Ranking minibinder variants against a DUF4926 protein

An arginine sits on a loop of the DUF4926 domain-containing protein from Methylobacterium, its long side chain ending in a positive charge. An alanine and an isoleucine lie close by, and strands bearing both greasy and polar residues make up most of the remaining site. This is the target for a series of variants of a helical, 66-residue minibinder. All the structures and binding outcomes here are computed predictions, and none has been measured in an experiment.

The target sequence: MSFETMHTLRRDPEVTPLFPELSVVVTLCDTVTDDGLSVAAGSRGTIVEVYAGGEAYEVEFARPVIGNATIRAEALKAA

The starting binder: NDAMIIIVIEMMRFIRELLALSPAERRAVPAEPYLEPFKTMSDAELRRSLERAAKIYMALIDARQQ

Predicted starting complex, target first:
Amino acid sequence: MSFETMHTLRRDPEVTPLFPELSVVVTLCDTVTDDGLSVAAGSRGTIVEVYAGGEAYEVEFARPVIGNATIRAEALKAA
Amino acid sequence: NDAMIIIVIEMMRFIRELLALSPAERRAVPAEPYLEPFKTMSDAELRRSLERAAKIYMALIDARQQ
């Protein structure tokens, strides 16, 4: 067992993410959907997938455009 | 209601997937039974369905925020 494994600092893939699936979030920055459509900061979306234990999220939008974007945790807040 | 939100999100994503494919390619996409009818729709029908789904999604999200 490595010395790092003995510390609580190790990343645990089972850690609860900051924004759970189906929670509603608001963007803090302008973003671009996978299809290349712009979504302005302050837009509401729904978490549809959690990546890397909450480092990034797939967010579904329907206003102003319909689409998905992968957005880092620091660019989101809870709605 | 969370179950309705999940269904509508899956529907919207599936319709967008189909719109990126040719009609021939659409037939090969695996789908749950409630999504199968979309696979044979025209592009115009798919776009109308997507617009309706988006309106329902926004209504559900707005209701959840109250």

Each candidate is made from the best design so far and compared with it.

The first change is K55N, in helix 4 of the binder. The starting design has no reliable placement on the target, so we cannot say what K55 touches. What verdict would you give K55N?

Prediction: Favourable, with a large gain in predicted binding. The binder now has a defined position, with N55 hydrogen bonding to that loop arginine, the target's R63. A lysine would probably repel R63, whereas asparagine is neutral and can accept a hydrogen bond from it. K55N is carried forward.

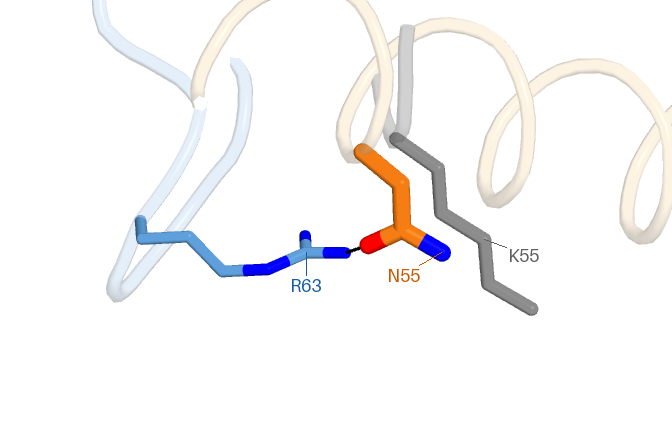
K55N beside the target's R63, with the old side chain in gray, the new one in orange and the target in blue. In every panel, a dashed line is a polar contact in that particular model; some don't hold up in repeat predictions, and the text doesn't count them.

In helix 1, the binder's I5 only grazes the target's L22 and T46. With I5L, would the binder hold on more firmly?

Prediction: Yes, the modelled hold is firmer. L5 grazes the same residues, while the binder's R13 now rests against the target's E60. Leucine generally suits a helix better than isoleucine, which may help, but the contacts at position 5 do not explain the gain. I5L is kept.

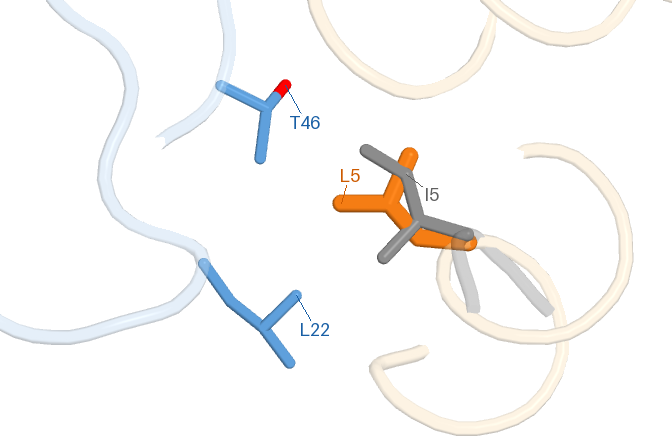
I5L with the target's L22 and T46.

Next door, the binder's I6 lies against the target's L22. Does the I6R variant hold on as well as before?

Prediction: Yes, it is expected to hold about as well. R6 still leans on L22 and adds a salt bridge to the target's E21. Salt bridges open to water often contribute little, which may be the case here. The best design so far keeps I6.

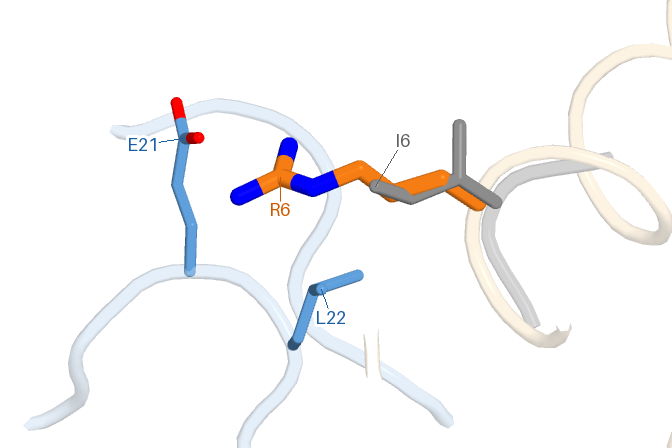
I6R with the target's E21 and L22.

In helix 4, N55 hydrogen bonds to the target's R63, and I61 nestles against the target's V24 and R44. Do N55Y and I61W together strengthen the hold?

Prediction: No, computed binding gets much weaker. The binder can no longer be placed with confidence. Either large ring could be crowding the interface, and this candidate cannot tell us which. Both changes are dropped.

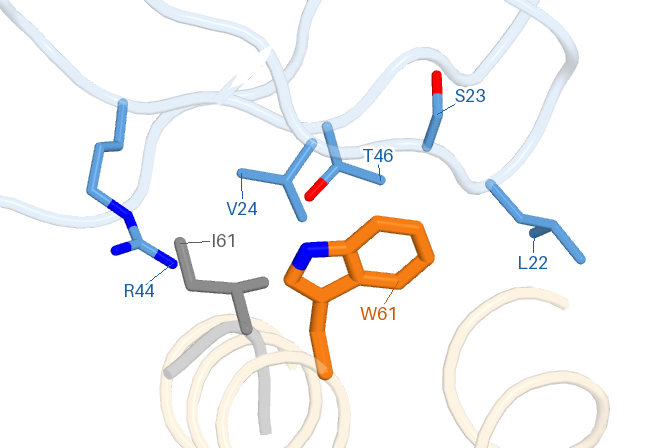
I61W with the target's L22, S23, V24, R44 and T46.

The binder's R64 touches the target's L22 and V24 and hydrogen bonds to the backbone of L22. How would you judge R64I?

Prediction: Neutral, as predicted binding is about flat. I64 keeps only the contact with V24, which suggests that arginine's links to L22 bring little net benefit. The change is not adopted.

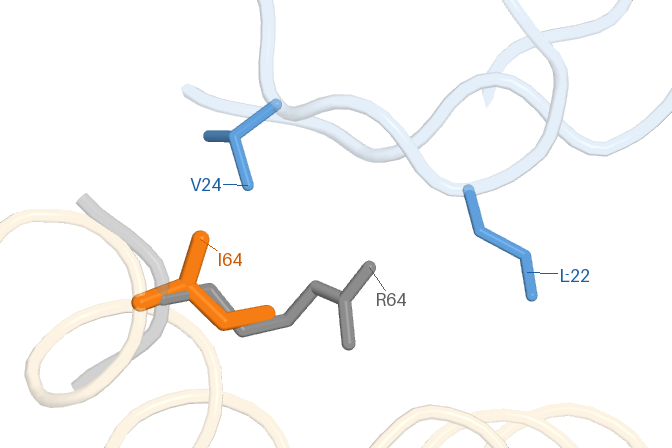
R64I with the target's L22 and V24.

The binder's E51 forms a salt bridge with the target's R63. Would E51G give a firmer grip?

Prediction: No, the modelled grip is far looser. G51 makes no lasting contact with the target. Taking away R63's charge partner is a likely cause, and flexible glycine may also unsettle helix 4. E51 stays.

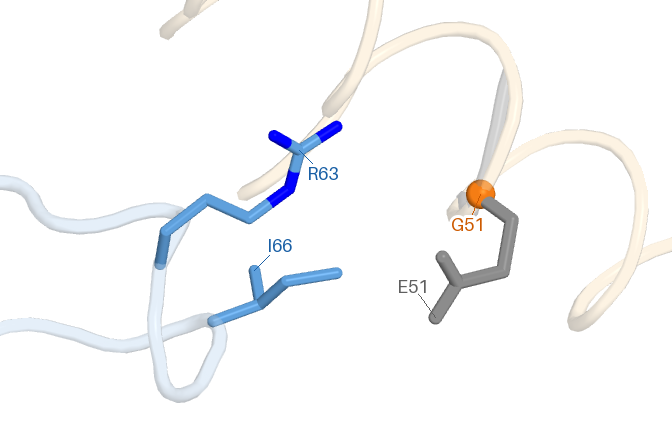
E51G with the target's R63 and I66.

One turn along that helix, the small A54 sits against the target's I66. Does the A54Y variant hold on as well as the best design so far?

Prediction: No, it is predicted to hold on far less well. No dependable arrangement of the two proteins emerges. The helix probably passes so close to the target's loop that a tyrosine ring has nowhere to go. A54 is retained.

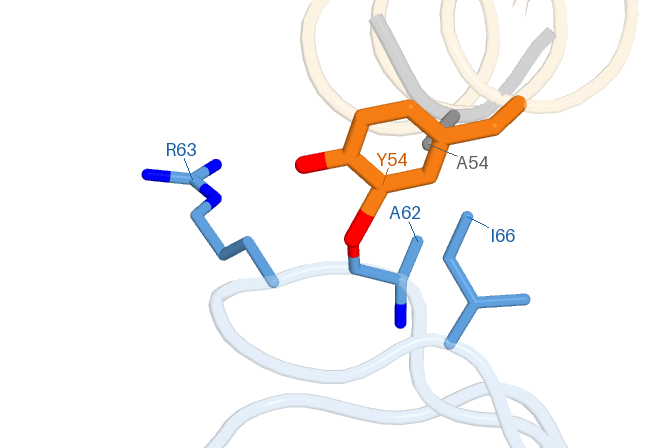
A54Y with the target's A62, R63 and I66.

The binder's R16 is busy on the target, with a salt bridge to E60, a hydrogen bond to N68, and packing against I66 and G67. Does R16S strengthen binding?

Prediction: No, computed binding stays roughly where it was. S16 merely brushes I66, but the binder's R13 now forms a salt bridge with E60, and the binder's M12 shifts from E60 to the target's A62. The neighbouring arginine may be covering for the lost one. R16 remains in place.

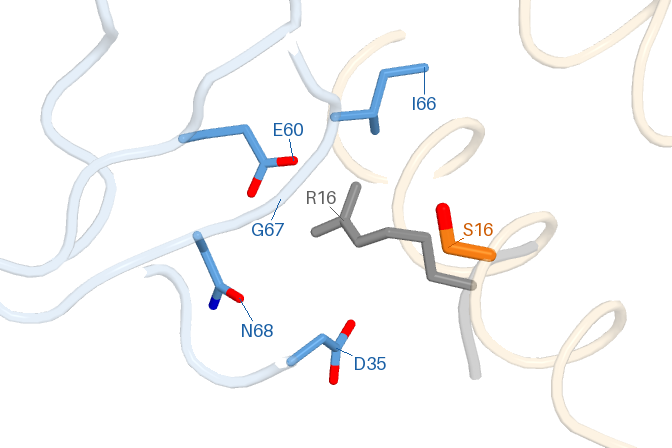
R16S with the target's D35, E60, I66, G67 and N68.

The binder's L5 lightly touches the target's L22 and T46, while its L50 rests on the target's I66. What is your verdict on L5V combined with L50F?

Prediction: Unfavourable, with a steep fall in predicted binding. The binder's position becomes uncertain, leaving no contacts to interpret. Valine may be too short or phenylalanine too bulky, but their effects cannot be separated here. Neither is kept.

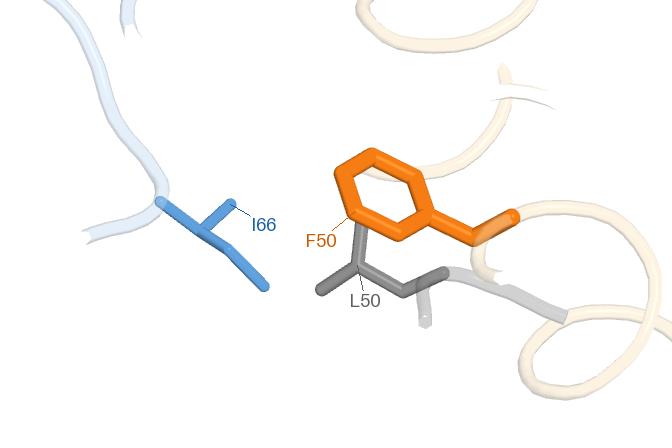
L50F with the target's I66.

Back at position 64, the binder's arginine lies against the target's L22 and V24, with a hydrogen bond to the L22 backbone. If the binder carried R64K, would it hold on more firmly?

Prediction: Yes, a firmer hold is expected. K64 touches only V24, just as isoleucine did without any gain, so the contacts do not account for the improvement. Perhaps a flexible chain with a charged tip suits a spot between V24 and water. R64K joins the best design so far.

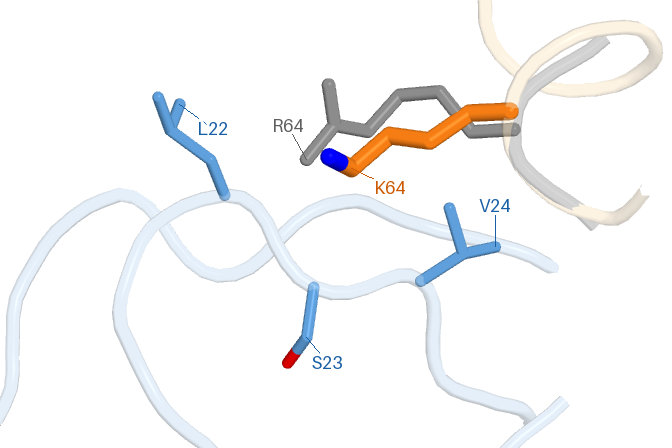
R64K with the target's L22, S23 and V24.

The binder's A20 has no consistent contact with the target. Its Y57 fits against the target's T46, E60 and A62, hydrogen bonding to T46 and to the backbones of T46 and E60. Does a variant with A20K and Y57H still hold on as well?

Prediction: Yes, and its modelled hold is even better. K20 forms a salt bridge with the target's D35. H57 gives up the backbone bonds but still hydrogen bonds to T46 and touches E60 and A62. Elsewhere, the binder's M12 and A54 meet A62 and its E51 adds a backbone hydrogen bond to the target's R63, while its Q65 loses packing against the target's R44 and A79. The new charge pair may help, or the smaller ring may let the binder settle closer to the loop. Neither change is tested alone, and both go forward.

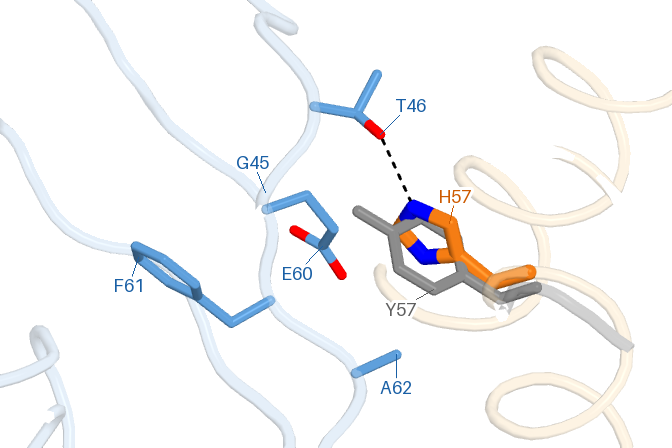
Y57H with the target's G45, T46, E60, F61 and A62.

The binder's L50 still rests on the target's I66. Does L50W strengthen the hold?

Prediction: No, predicted binding is much weaker. W50 also reaches I66, but the binder's R16 loses touch with that residue, and its E51 loses the backbone hydrogen bond to the target's R63. The bulky ring may be nudging the binder away from the loop. L50 stays.

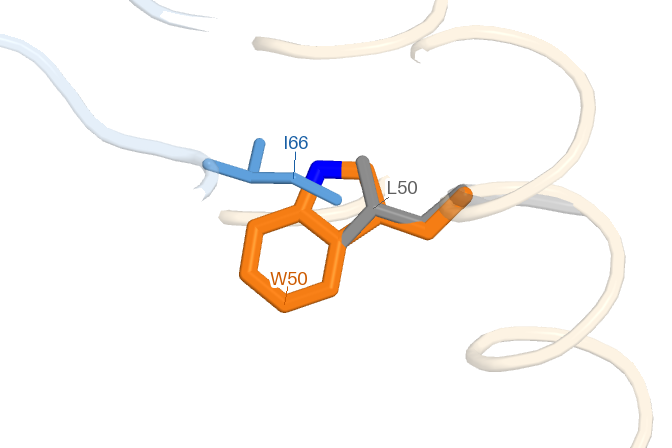
L50W with the target's I66.

The binder's N55 offers its amide to the target's R63 in a hydrogen bond. How would you rate N55Q, which puts the same group one carbon farther out?

Prediction: Unfavourable, as computed binding goes down. Q55 finds no stable partner. The binder's E51 also loses both its salt bridge and its backbone bond to R63, and its Q65 comes off the target's V24. The amide apparently needs asparagine's shorter reach to support the arrangement around R63, and N55 is retained.

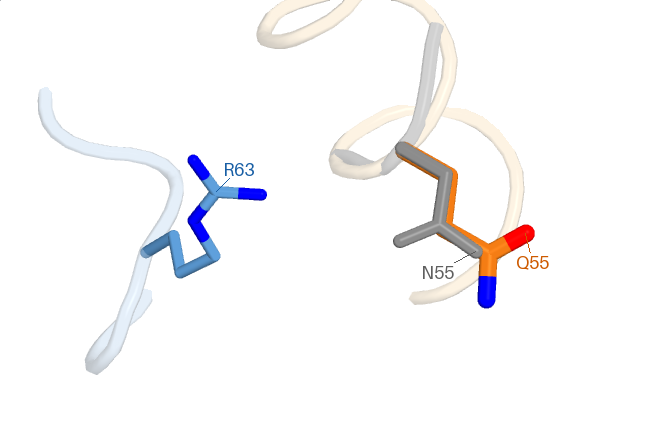
N55Q with the target's R63.

In the best design so far, L5 now sits against the target's T46. Would the binder hold on more firmly with L5N?

Prediction: No, it is expected to hold far less firmly. N5 only skims the target's L22. The binder's H57 shifts its packing from the target's E60 to T46, and its E51 loses the backbone bond to the target's R63. Asparagine is close to leucine in size but polar, so the loss of greasy surface is a plausible cause. The change is set aside.

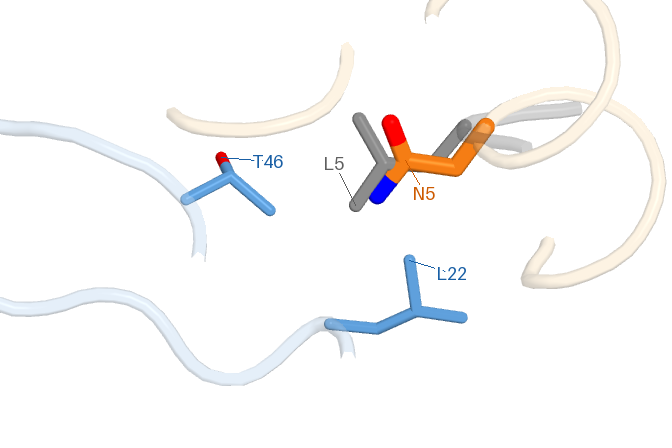
L5N with the target's L22 and T46.

While the binder's L5 leans on the target's T46, its E51 holds the target's R63 through a salt bridge and a backbone hydrogen bond. Does a variant with L5V and E51D hold on as well as before?

Prediction: No, the modelled hold is weaker. D51 preserves both links to R63, while V5 makes only glancing contact with the target's L22 and T46. That hints at poorer packing at position 5, although the shorter acid could contribute too. Neither change is carried forward.

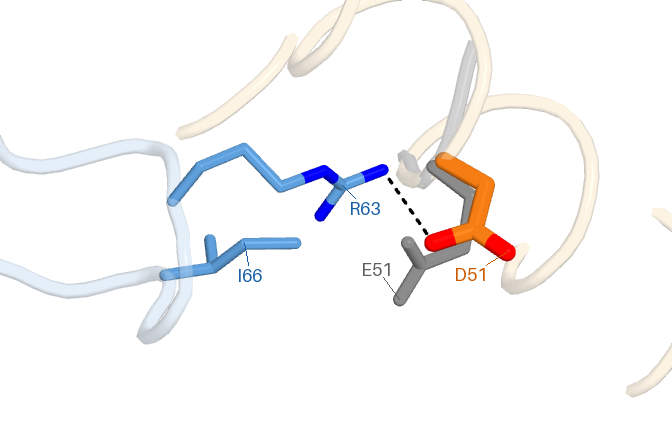
E51D with the target's R63 and I66.

The binder's M58 lies across the target's A62 and R63. Does M58T tighten the grip?

Prediction: No, predicted binding weakens. T58 touches R63 but not A62. The binder's E51 loses both links to R63, and its H57 slips off the target's E60. Methionine's long, pliable chain probably fills a space beside the loop that threonine cannot. M58 stays.

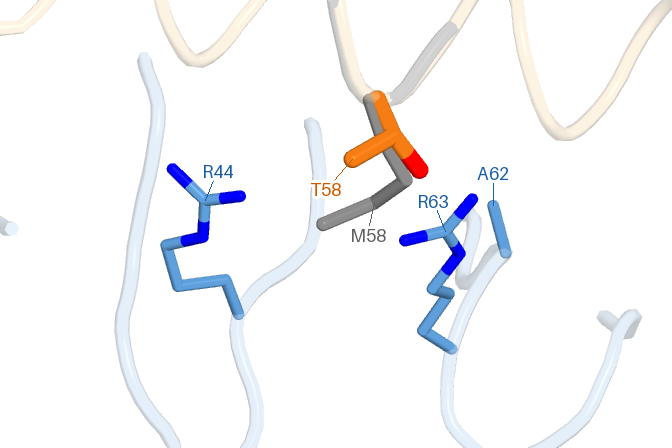
M58T with the target's R44, A62 and R63.

From helix 1, the binder's M12 also touches the target's A62. What verdict would you give M12R?

Prediction: Unfavourable, and computed binding drops a long way. The binder has no trustworthy position on the target. A likely reason is that arginine brings a charge into a snug, greasy contact, where it would have to shed water. M12 is kept.

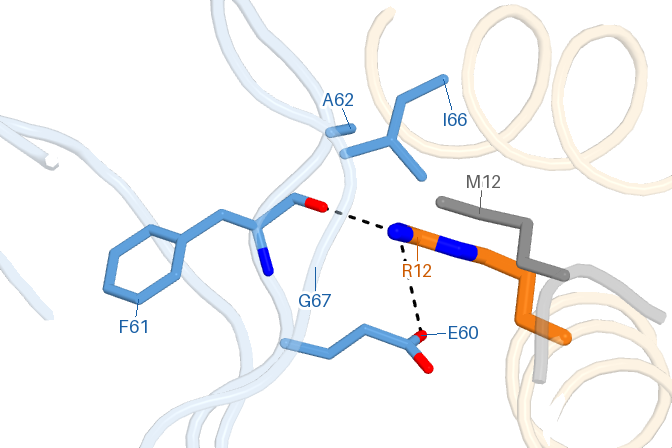
M12R with the target's E60, F61, A62, I66 and G67.

The binder's I61 is tucked against the target's V24 and R44. Would I61A make the hold firmer?

Prediction: No, the predicted hold is far less firm. A61 still touches V24 but falls short of R44. Isoleucine seems to supply packing that a lone methyl group cannot, and it stays.

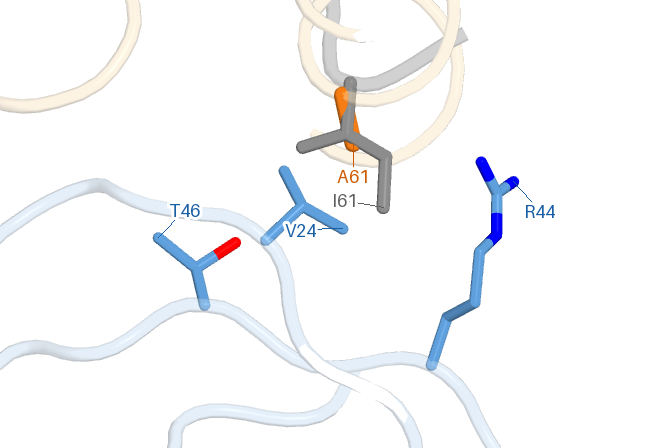
I61A with the target's V24, R44 and T46.

The binder's L50 and A54 both meet the target's I66, and A54 also touches the target's A62. Does a variant with L50D and A54V hold on as well as before?

Prediction: No, it is expected to hold on much less well. D50 makes no regular contact, while V54 touches the target's A62, R63 and I66. The binder's M12 moves from A62 to the target's E60, and its R16 loses the target's G67 and N68. Aspartate is a poor partner for greasy I66, and valine may wedge the surfaces apart, so either could be responsible. Both are dropped.

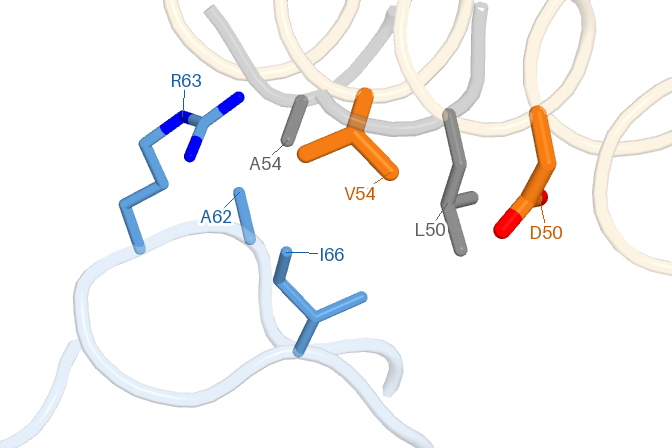
A54V and L50D with the target's A62, R63 and I66.

The best design overall carries I5L, A20K, K55N, Y57H and R64K. It ranks far above the start in predicted binding, and its interface is modelled with confidence.

Its sequence: NDAMLIIVIEMMRFIRELLKLSPAERRAVPAEPYLEPFKTMSDAELRRSLERAANIHMALIDAKQQ

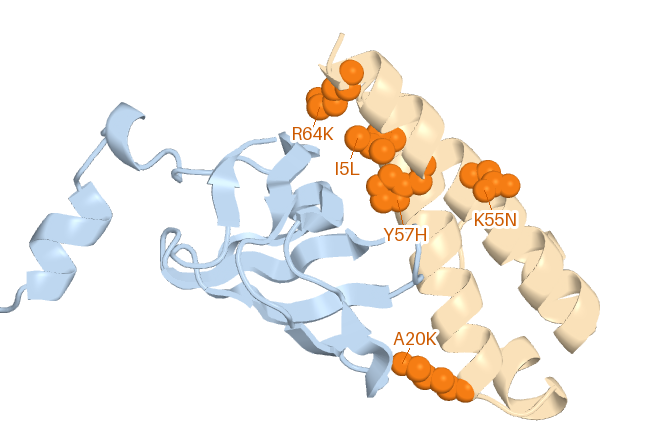
The whole final complex, with the target in pale blue, the binder in pale orange and the side chains that differ from the start as orange spheres.

So what does this target want from a binder? The predictions favour a helix that surrounds the target's R63 with an acid at position 51, an asparagine at 55 and a long, greasy methionine at 58. Lysine or glutamine at 55, glycine at 51 and threonine at 58 all fare worse.

Around that centre, they favour nonpolar side chains of well-matched size: leucine at 50 and alanine at 54 against the target's I66, methionine at 12 against its A62, isoleucine at 61 against its V24 and R44, and leucine at 5 against its T46. The things to avoid are large rings at 50 or 54, arginine at 12, a polar residue like asparagine at 5, and trimming 61 to alanine.

Lysine is the preferred residue of those tried at 64, beside the target's V24. Histidine at 57 and lysine at 20, facing the target's T46 and D35, are favoured as a pair. Positions 6 and 16 look more forgiving, since adding a salt bridge at one or removing one at the other leaves predicted binding about the same.